# Nanobody variants against a cellobiose-specific IIB component

The target is the PTS system cellobiose-specific IIB component from the Terrabacteria group.

Target sequence: MKLLLACAAGMSTSILVKKINDAALDEGIEIAVQAVPVTEALEIGNAWDVVLLGPQVAFKLKQFQETLNVPVAVIPSMDYARGDGEAVLEFAHEMYNDSK

Starting nanobody, numbered sequentially along the chain: QVQLQESGGGLVMTGGSLRLSCAVSGRIDDSYPMAWFRQAPGKEREFVSGMRLGSGRTYSADSVKDRFTISRDKTKNTVYLQMNSLKPEDTAVYYCAALSRRLGGDFLVPEYMAYWGQGTQVTVSS

A model of the two together, with the target as the first chain:
């Protein structure tokens, strides 16, 4: 699964990417995860399987869903604040599997 | 369409317990997040507890996390909120809500909910 995170600039997104990769490794799941600024995510999002927006850019959700052809959702604010890589990975898989 | 109906509200003394039920009618997938919100008089609707139906992962506001438990009965298509150790500050109208699969918003935020129940009053007396 190819997972794209769309965030406002910040170090917390990089930490979350690491925690998602750690959770995938622990579960034996292959994943490609990258975080980019929201403007870039809108441009490249169709090359990915799932696009997740950080809570700080949640207001872009409708624009992304109307522009992109892949599942788009907002990371639950509690999972983002806690840096819960397992919860975010699980959410991304739910989005991906429902699109099939 | 999804329709939600709450029940189980009422008057209870401080320290008491109630179990709220949210009966779901219509098609709902395991990927639909569901949540309980509450609104006290003169206040904004606030998140209480939520659940992603597929994984069973649960979320609770810090003020209730040791006292309230969200759960689901798949066979009855019903979501519950078990409320223990109730306090007067828990007095509110409690609403059941669900995300639309297509919206994908933050289900801890009331503005993203696609479906709402009509609410059930919970009153906790001193």
């Amino acid at each position: 699964m190819k997972l794209l995170l769309a965030c406002a600039a910040g170090m917390s997104t990089s930490i979350l990417v690491k925690k998602i990769n750690d959770a995938a490794l622990d579960e034996g799941i292959e994943i490609a995860v990258q975080a980019v600024p929201v403007t870039e995510a809108l441009e490249i999002g169709n090359a990915w399987d799932v696009v997740l927006l950080g809570p700080q850019v949640a207001f872009k959700l409708k624009q992304f869903q109307e522009t992109l052809n892949v599942p788009v959702a907002v990371i639950p604010s509690m999972d983002y604040a806690r840096g819960d890589g397992e919860a975010v990975l699980e959410f991304a898989h739910e989005m991906y599997n429902d699109s099939k | 369409q999804v329709q939600l109906q709450e029940s189980g509200g009422g008057l209870v003394m401080t320290g008491g317990s109630l179990r709220l039920s949210c009966a779901v009618s219509g098609r709902i997938d395991d990927s639909y997040p569901m949540a309980w919100f509450r609104q006290a008089p003169g206040k904004e609707r606030e998140f209480v507890s939520g659940m992603r139906l597929g994984s069973g992962r649960t979320y609770s506001a810090d003020s209730v996390k040791d006292r309230f438990t969200i759960s689901r009965d798949k066979t009855k298509n019903t979501v519950y909120l078990q409320m223990n150790s109730l306090k007067p500050e828990d007095t509110a109208v409690y609403y059941c809500a669900a995300l639309s699969r297509r919206l994908g918003g933050d289900f801890l935020v009331p503005e993203y909910m696609a479906y709402w129940g009509q609410g059930t009053q919970v009153t906790v007396s001193s």

All structures and binding outcomes here are computational estimates, and none has been measured.

## The CDR3 loop and Y59 of CDR2

The variant L103P+G104R is expected to be a much weaker binder than the starting design. In the starting CDR3, the backbone of L103 hydrogen-bonds to target Q65, and G104 pairs backbone to backbone with target V74. The variant cannot be placed reliably on the target. Proline's rigidity or arginine's bulk could disrupt this close approach, but their effects are not separated.

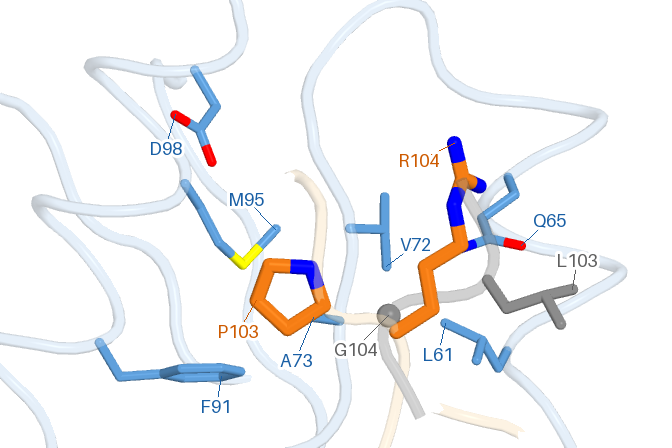
L103P+G104R near target Q65, V72 and A73, with old side chains in gray, new ones in orange and target residues in blue. These views use one predicted model apiece and draw its polar contacts as dashes; the text counts only contacts that most of the models share.

With R101L, a weaker binder is expected. R101 in CDR3 only grazes target D98, and the leucine variant yields no dependable binding geometry. So faint a contact does little to explain the result.

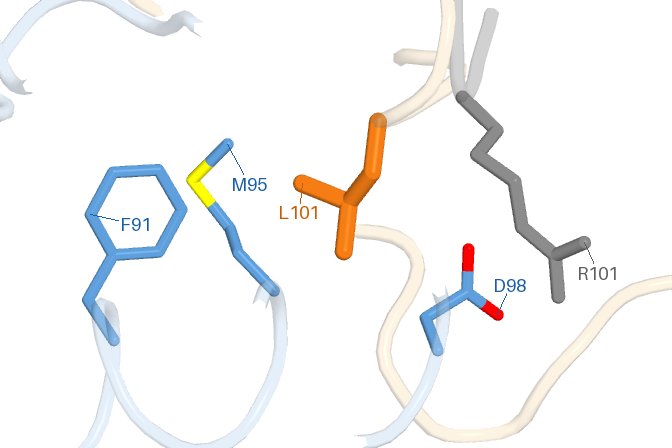
R101L beside target F91, M95 and D98.

Y59H+D106I is expected to bind much more weakly, and its position on the target is uncertain. In the incumbent, Y59 of CDR2 lies against target M78 and D79 and hydrogen-bonds to D79. D106 of CDR3 rests on target P76 and hydrogen-bonds to both the side chain and backbone of S77. Histidine is shorter than tyrosine and isoleucine has no polar group, so either replacement could be responsible.

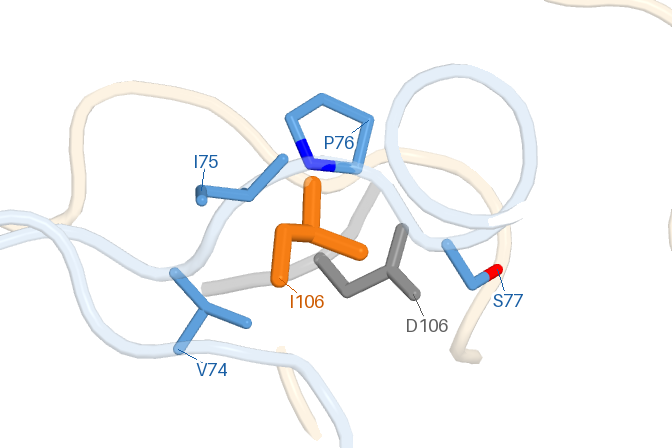
D106I, laid onto the incumbent's pose, with target V74, I75, P76 and S77.

L103G is expected to be a much stronger binder and becomes the incumbent. The hydrogen bond to target Q65 comes from the backbone, so glycine keeps it, while binder S31 loses its bond to target D98. These contacts do not account for the gain. One possibility is that glycine's flexibility lets the loop settle more comfortably.

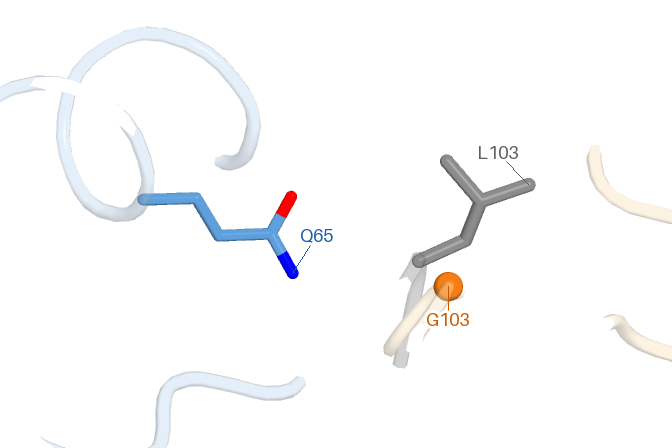
L103G next to target Q65.

## CDR3 between target Q65 and D98

For R101L+M113L, the expectation is a weaker binder. In the new incumbent, R101 forms a salt bridge with target D98, whereas L101 finds no lasting contact. Position 113 of CDR3 has no stable target contact with either side chain, and binder Y112 no longer rests on target L61. The lost charge pair is a plausible cause, although M113L may contribute.

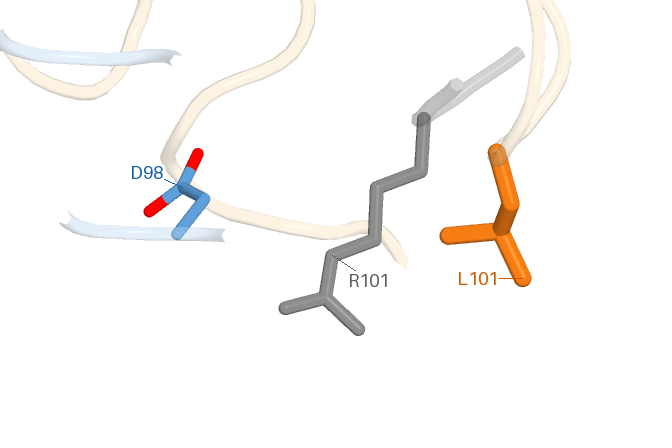
R101L with target D98.

R102K+G104Y is also expected to be a weaker binder. R102 hydrogen-bonds through its backbone to target Q65 and also bonds to the backbone of target D98, but K102 merely brushes Q65. Y104 preserves the backbone pairing with target V74, so a large residue can fit there. Binder G103 nevertheless loses its bond to Q65, and L108 leaves target S77. This suggests a shifted loop, which either replacement could cause.

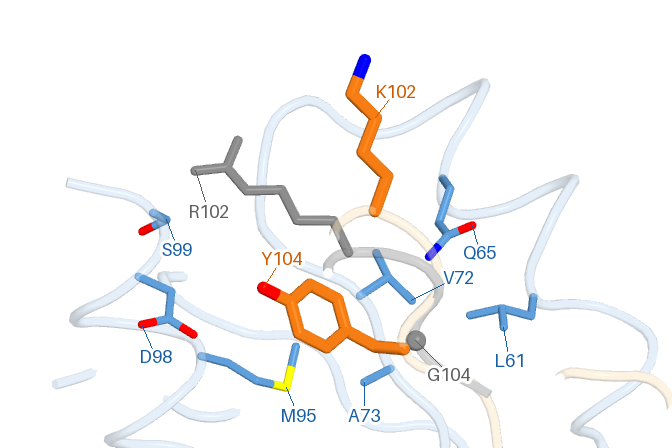
R102K+G104Y among target L61, Q65, V72, A73, M95 and D98.

R101L alone, now on the L103G background, is expected to bind more weakly. Leucine trades the salt bridge with target D98 for packing against target F91, E94, M95 and D98, and binder D106 loses its packing against target S77. In this background, the new nonpolar contact apparently does not make up for what is lost.

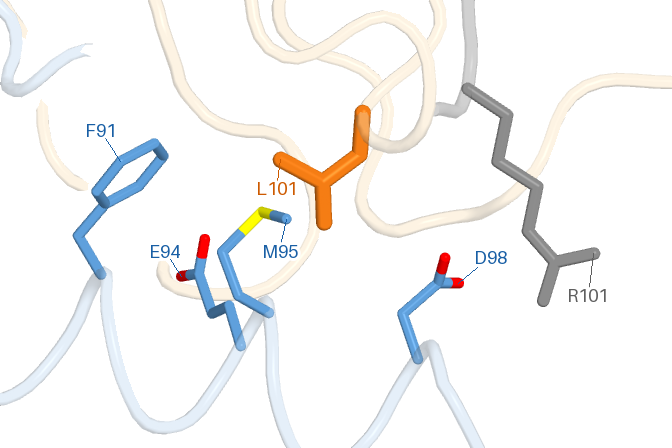
R101L against target F91, E94, M95 and D98.

A114D is expected to bind about as well as the incumbent, which is retained. Neither alanine nor aspartate at this CDR3 position holds a target contact, so the added charge probably has little to act on. Binder L108 loses its contact with target S77 without evident cost.

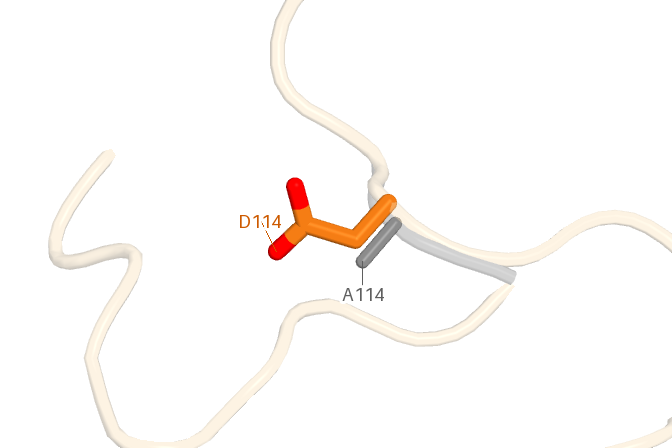
A114D, with no target residue near enough to be drawn.

A weaker binder is expected from G103E. Glutamate keeps the backbone bond to target Q65 but adds no contact of its own, and binder D106 again loses its packing against target S77. Leucine and glutamate both fare worse here than glycine, which suggests that this position benefits from flexibility or from having no side chain.

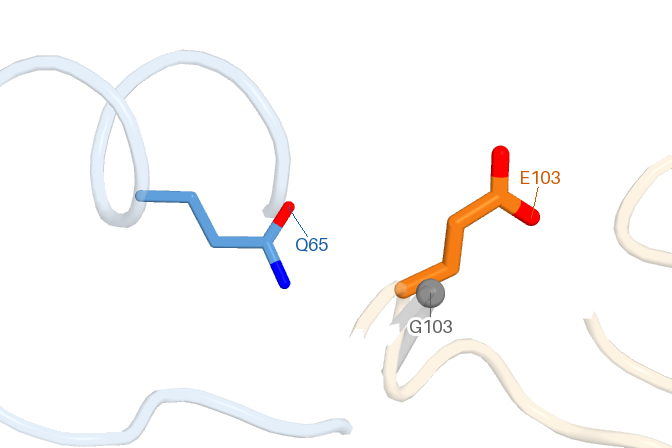
G103E next to target Q65.

## The flanks of CDR3 and CDR1

Y112N leaves expected binding essentially unchanged and is not carried forward. Y112 in CDR3 hydrogen-bonds to the backbone of target A58 and leans on L61, while the shorter asparagine holds neither contact. Binder F107 and L108 also lose their packing against target P76 and S77, respectively. These contacts seem to contribute little.

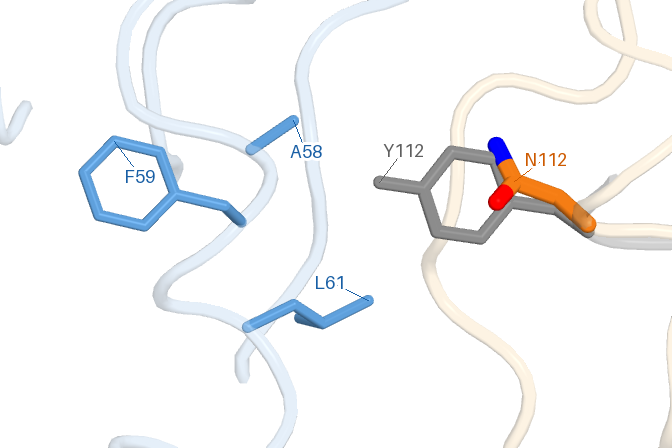
Y112N near target A58, F59 and L61.

P33N+R101L is expected to be a much stronger binder and replaces the incumbent. L101 gives up the salt bridge and lies against target E94, M95 and D98. In CDR1, P33 has no persistent target contact, and N33 only skims target F91. Elsewhere, framework F47 gains packing against target M78 and binder R52 gains a bond to the backbone of target A87, while the F107 contact with P76 and the L108 contact with S77 are lost.

Because R101L alone is unfavorable on the same background, adding P33N makes the difference. Its faint contact suggests an indirect effect, perhaps a reseating of the nanobody once the proline is gone. P33N is not tested alone, so whether it needs L101 is unknown.

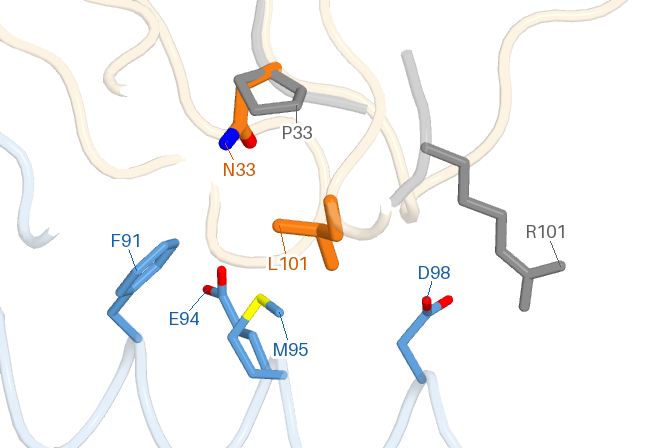
P33N+R101L with target F91, E94, M95 and D98.

## CDR2 and the target's acidic surface

With Y59E, a much weaker binder is expected. Glutamate still touches target M78, but it replaces tyrosine's hydrogen bond to target D79 with a close approach of like charges. It forms a salt bridge with target R82, while framework D62 loses its own bridge to that residue. The R52 bridge to target E94 and the S55 bond to target E90 also disappear. Repulsion from D79 probably unsettles the wider CDR2 network.

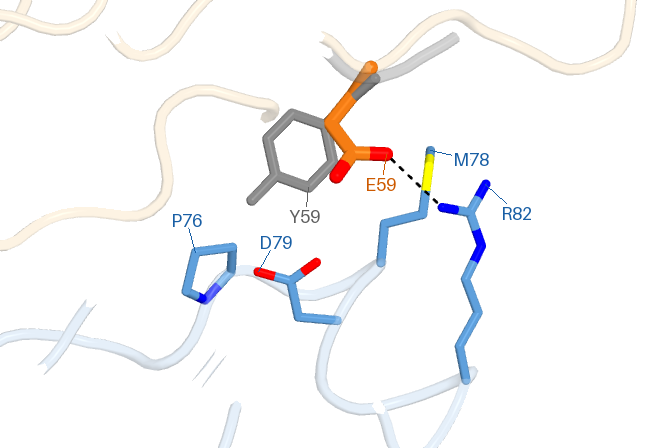
Y59E with target P76, M78, D79 and R82.

R57Y is expected to bind far more weakly. Binder R57 forms salt bridges with target D84 and E90 and rests on A87, and the tyrosine variant has no reliably predicted placement. A neutral aromatic ring presumably cannot replace a positive charge between two carboxylates.

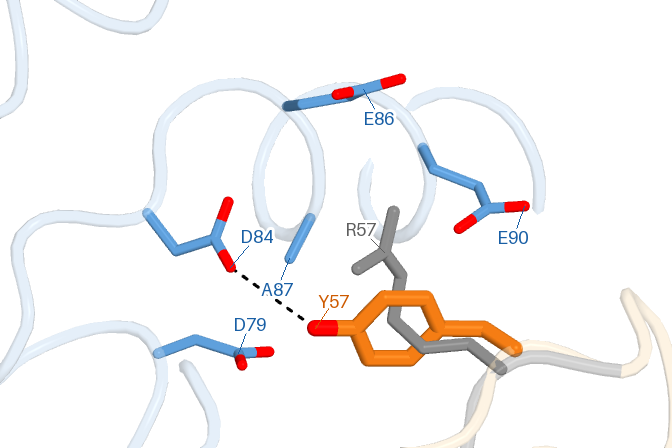
R57Y near target D84, E86, A87 and E90.

The expectation for R52S is likewise a much weaker binder, with no trustworthy model of the complex. Binder R52 bridges target D79, E90 and E94, hydrogen-bonds to the backbone of A87 and lies against F91. Serine has neither the charge nor the reach for this role.

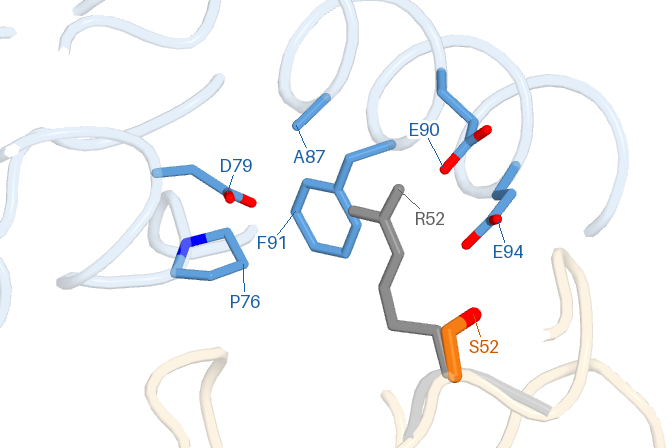
R52S, superposed on the incumbent's pose, among target D79, A87, E90, F91 and E94.

R52Y+F107A is expected to be a far weaker binder, and its placement is also unresolved. Tyrosine offers bulk but no charge for the three acidic partners of R52, while F107 in CDR3 makes only marginal contact with target P76 in the incumbent. Given the R52S result, losing the arginine is the likelier cause, although F107A is not isolated.

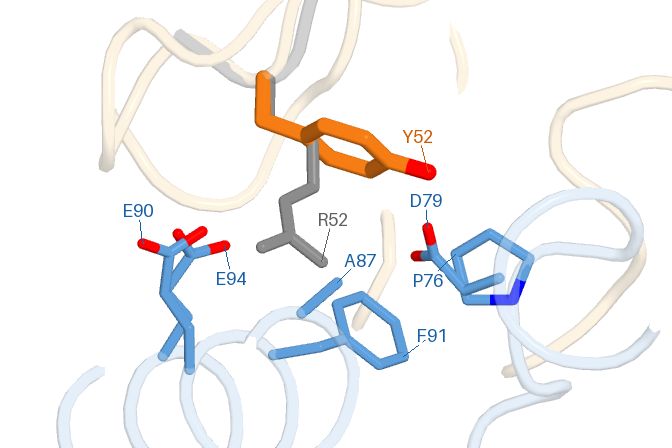
R52Y, laid onto the incumbent's pose, among target D79, A87, E90, F91 and E94.

R57Q is expected to bind much more weakly than the incumbent. Glutamine is polar, yet it keeps none of the arginine's contacts with target D84, A87 and E90. Binder R52 and S55 also lose their bonds to E90. With two neutral replacements both unfavorable, the positive charge at position 57 appears to support this whole cluster.

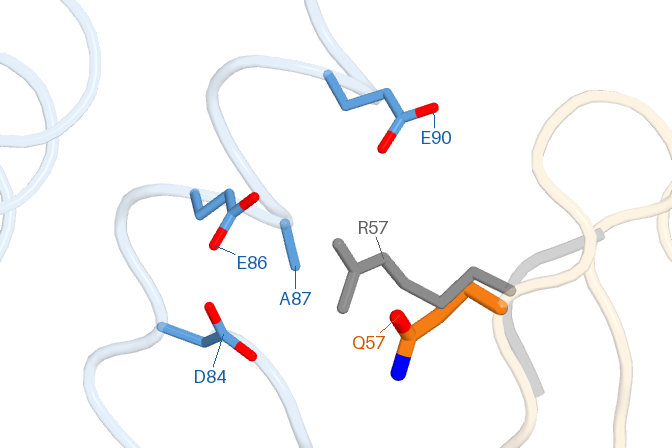
R57Q near target D84, E86, A87 and E90.

## CDR3 on the target's C-terminal helix

For L101A+R102K, a much weaker binder is expected. Alanine reduces leucine's packing against target E94, M95 and D98 to a glancing contact with M95. R102 has a backbone bond to target Q65 and, in this incumbent, a salt bridge with D98. Lysine keeps neither despite its charge, and only brushes Q65. Binder R52 loses its bond to target A87, and Y112 leaves target L61. Either replacement could account for the decline.

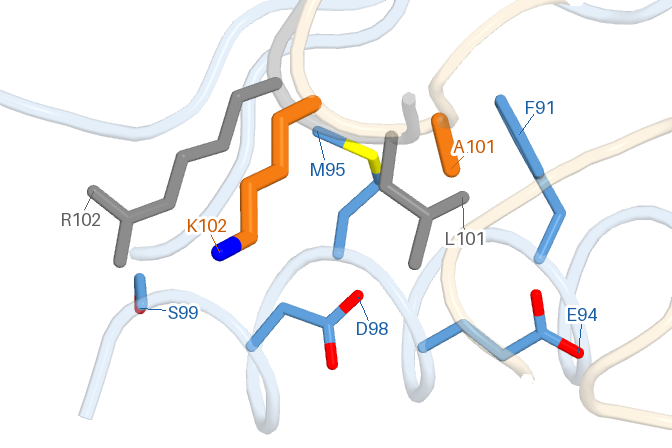
L101A+R102K with target F91, E94, M95, D98 and S99.

## The resulting interface

The best design overall carries P33N+R101L+L103G. It is expected to be a much stronger binder than the starting nanobody, and its interface is predicted with confidence.

Final sequence: QVQLQESGGGLVMTGGSLRLSCAVSGRIDDSYNMAWFRQAPGKEREFVSGMRLGSGRTYSADSVKDRFTISRDKTKNTVYLQMNSLKPEDTAVYYCAALSLRGGGDFLVPEYMAYWGQGTQVTVSS

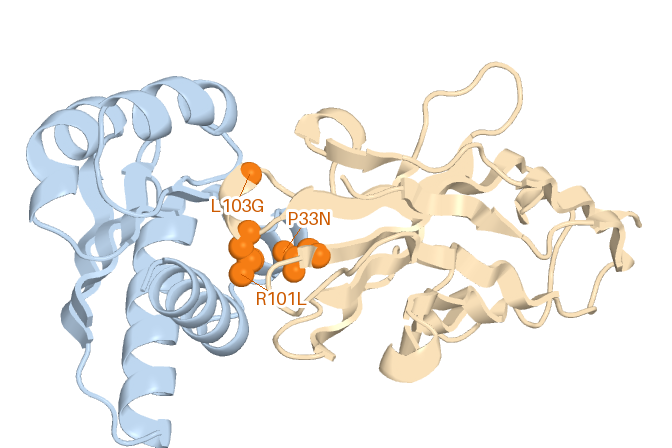
The whole final complex, with the target in pale blue, the binder in pale orange and the side chains that differ from the start as orange spheres.

The predictions favor a positively charged CDR2 facing the target's acidic surface. Arginine at binder position 52 serves target D79, E90 and E94, and arginine at 57 serves D84 and E90. Binder S55 adds hydrogen bonds to E90 and E94, and Y59 supplies a ring against M78 and a hydrogen bond to D79. In the framework, F47 meets target M78 and D62 pairs with R82.

In CDR3, the predictions favor a backbone that can reach target Q65 and V74, with glycine at binder position 103. G104, R102 and the D106 bonds to target S77 are worth keeping, although they are changed only in paired replacements. Leucine at 101 suits the helix around target M95, but is favored over arginine only when N33 accompanies it. Positions 112 and 114 tolerate the polar replacements tried.

The clearest things to avoid are neutral residues at binder positions 52 and 57, a negative charge at 59 beside target D79, and a long side chain at 103.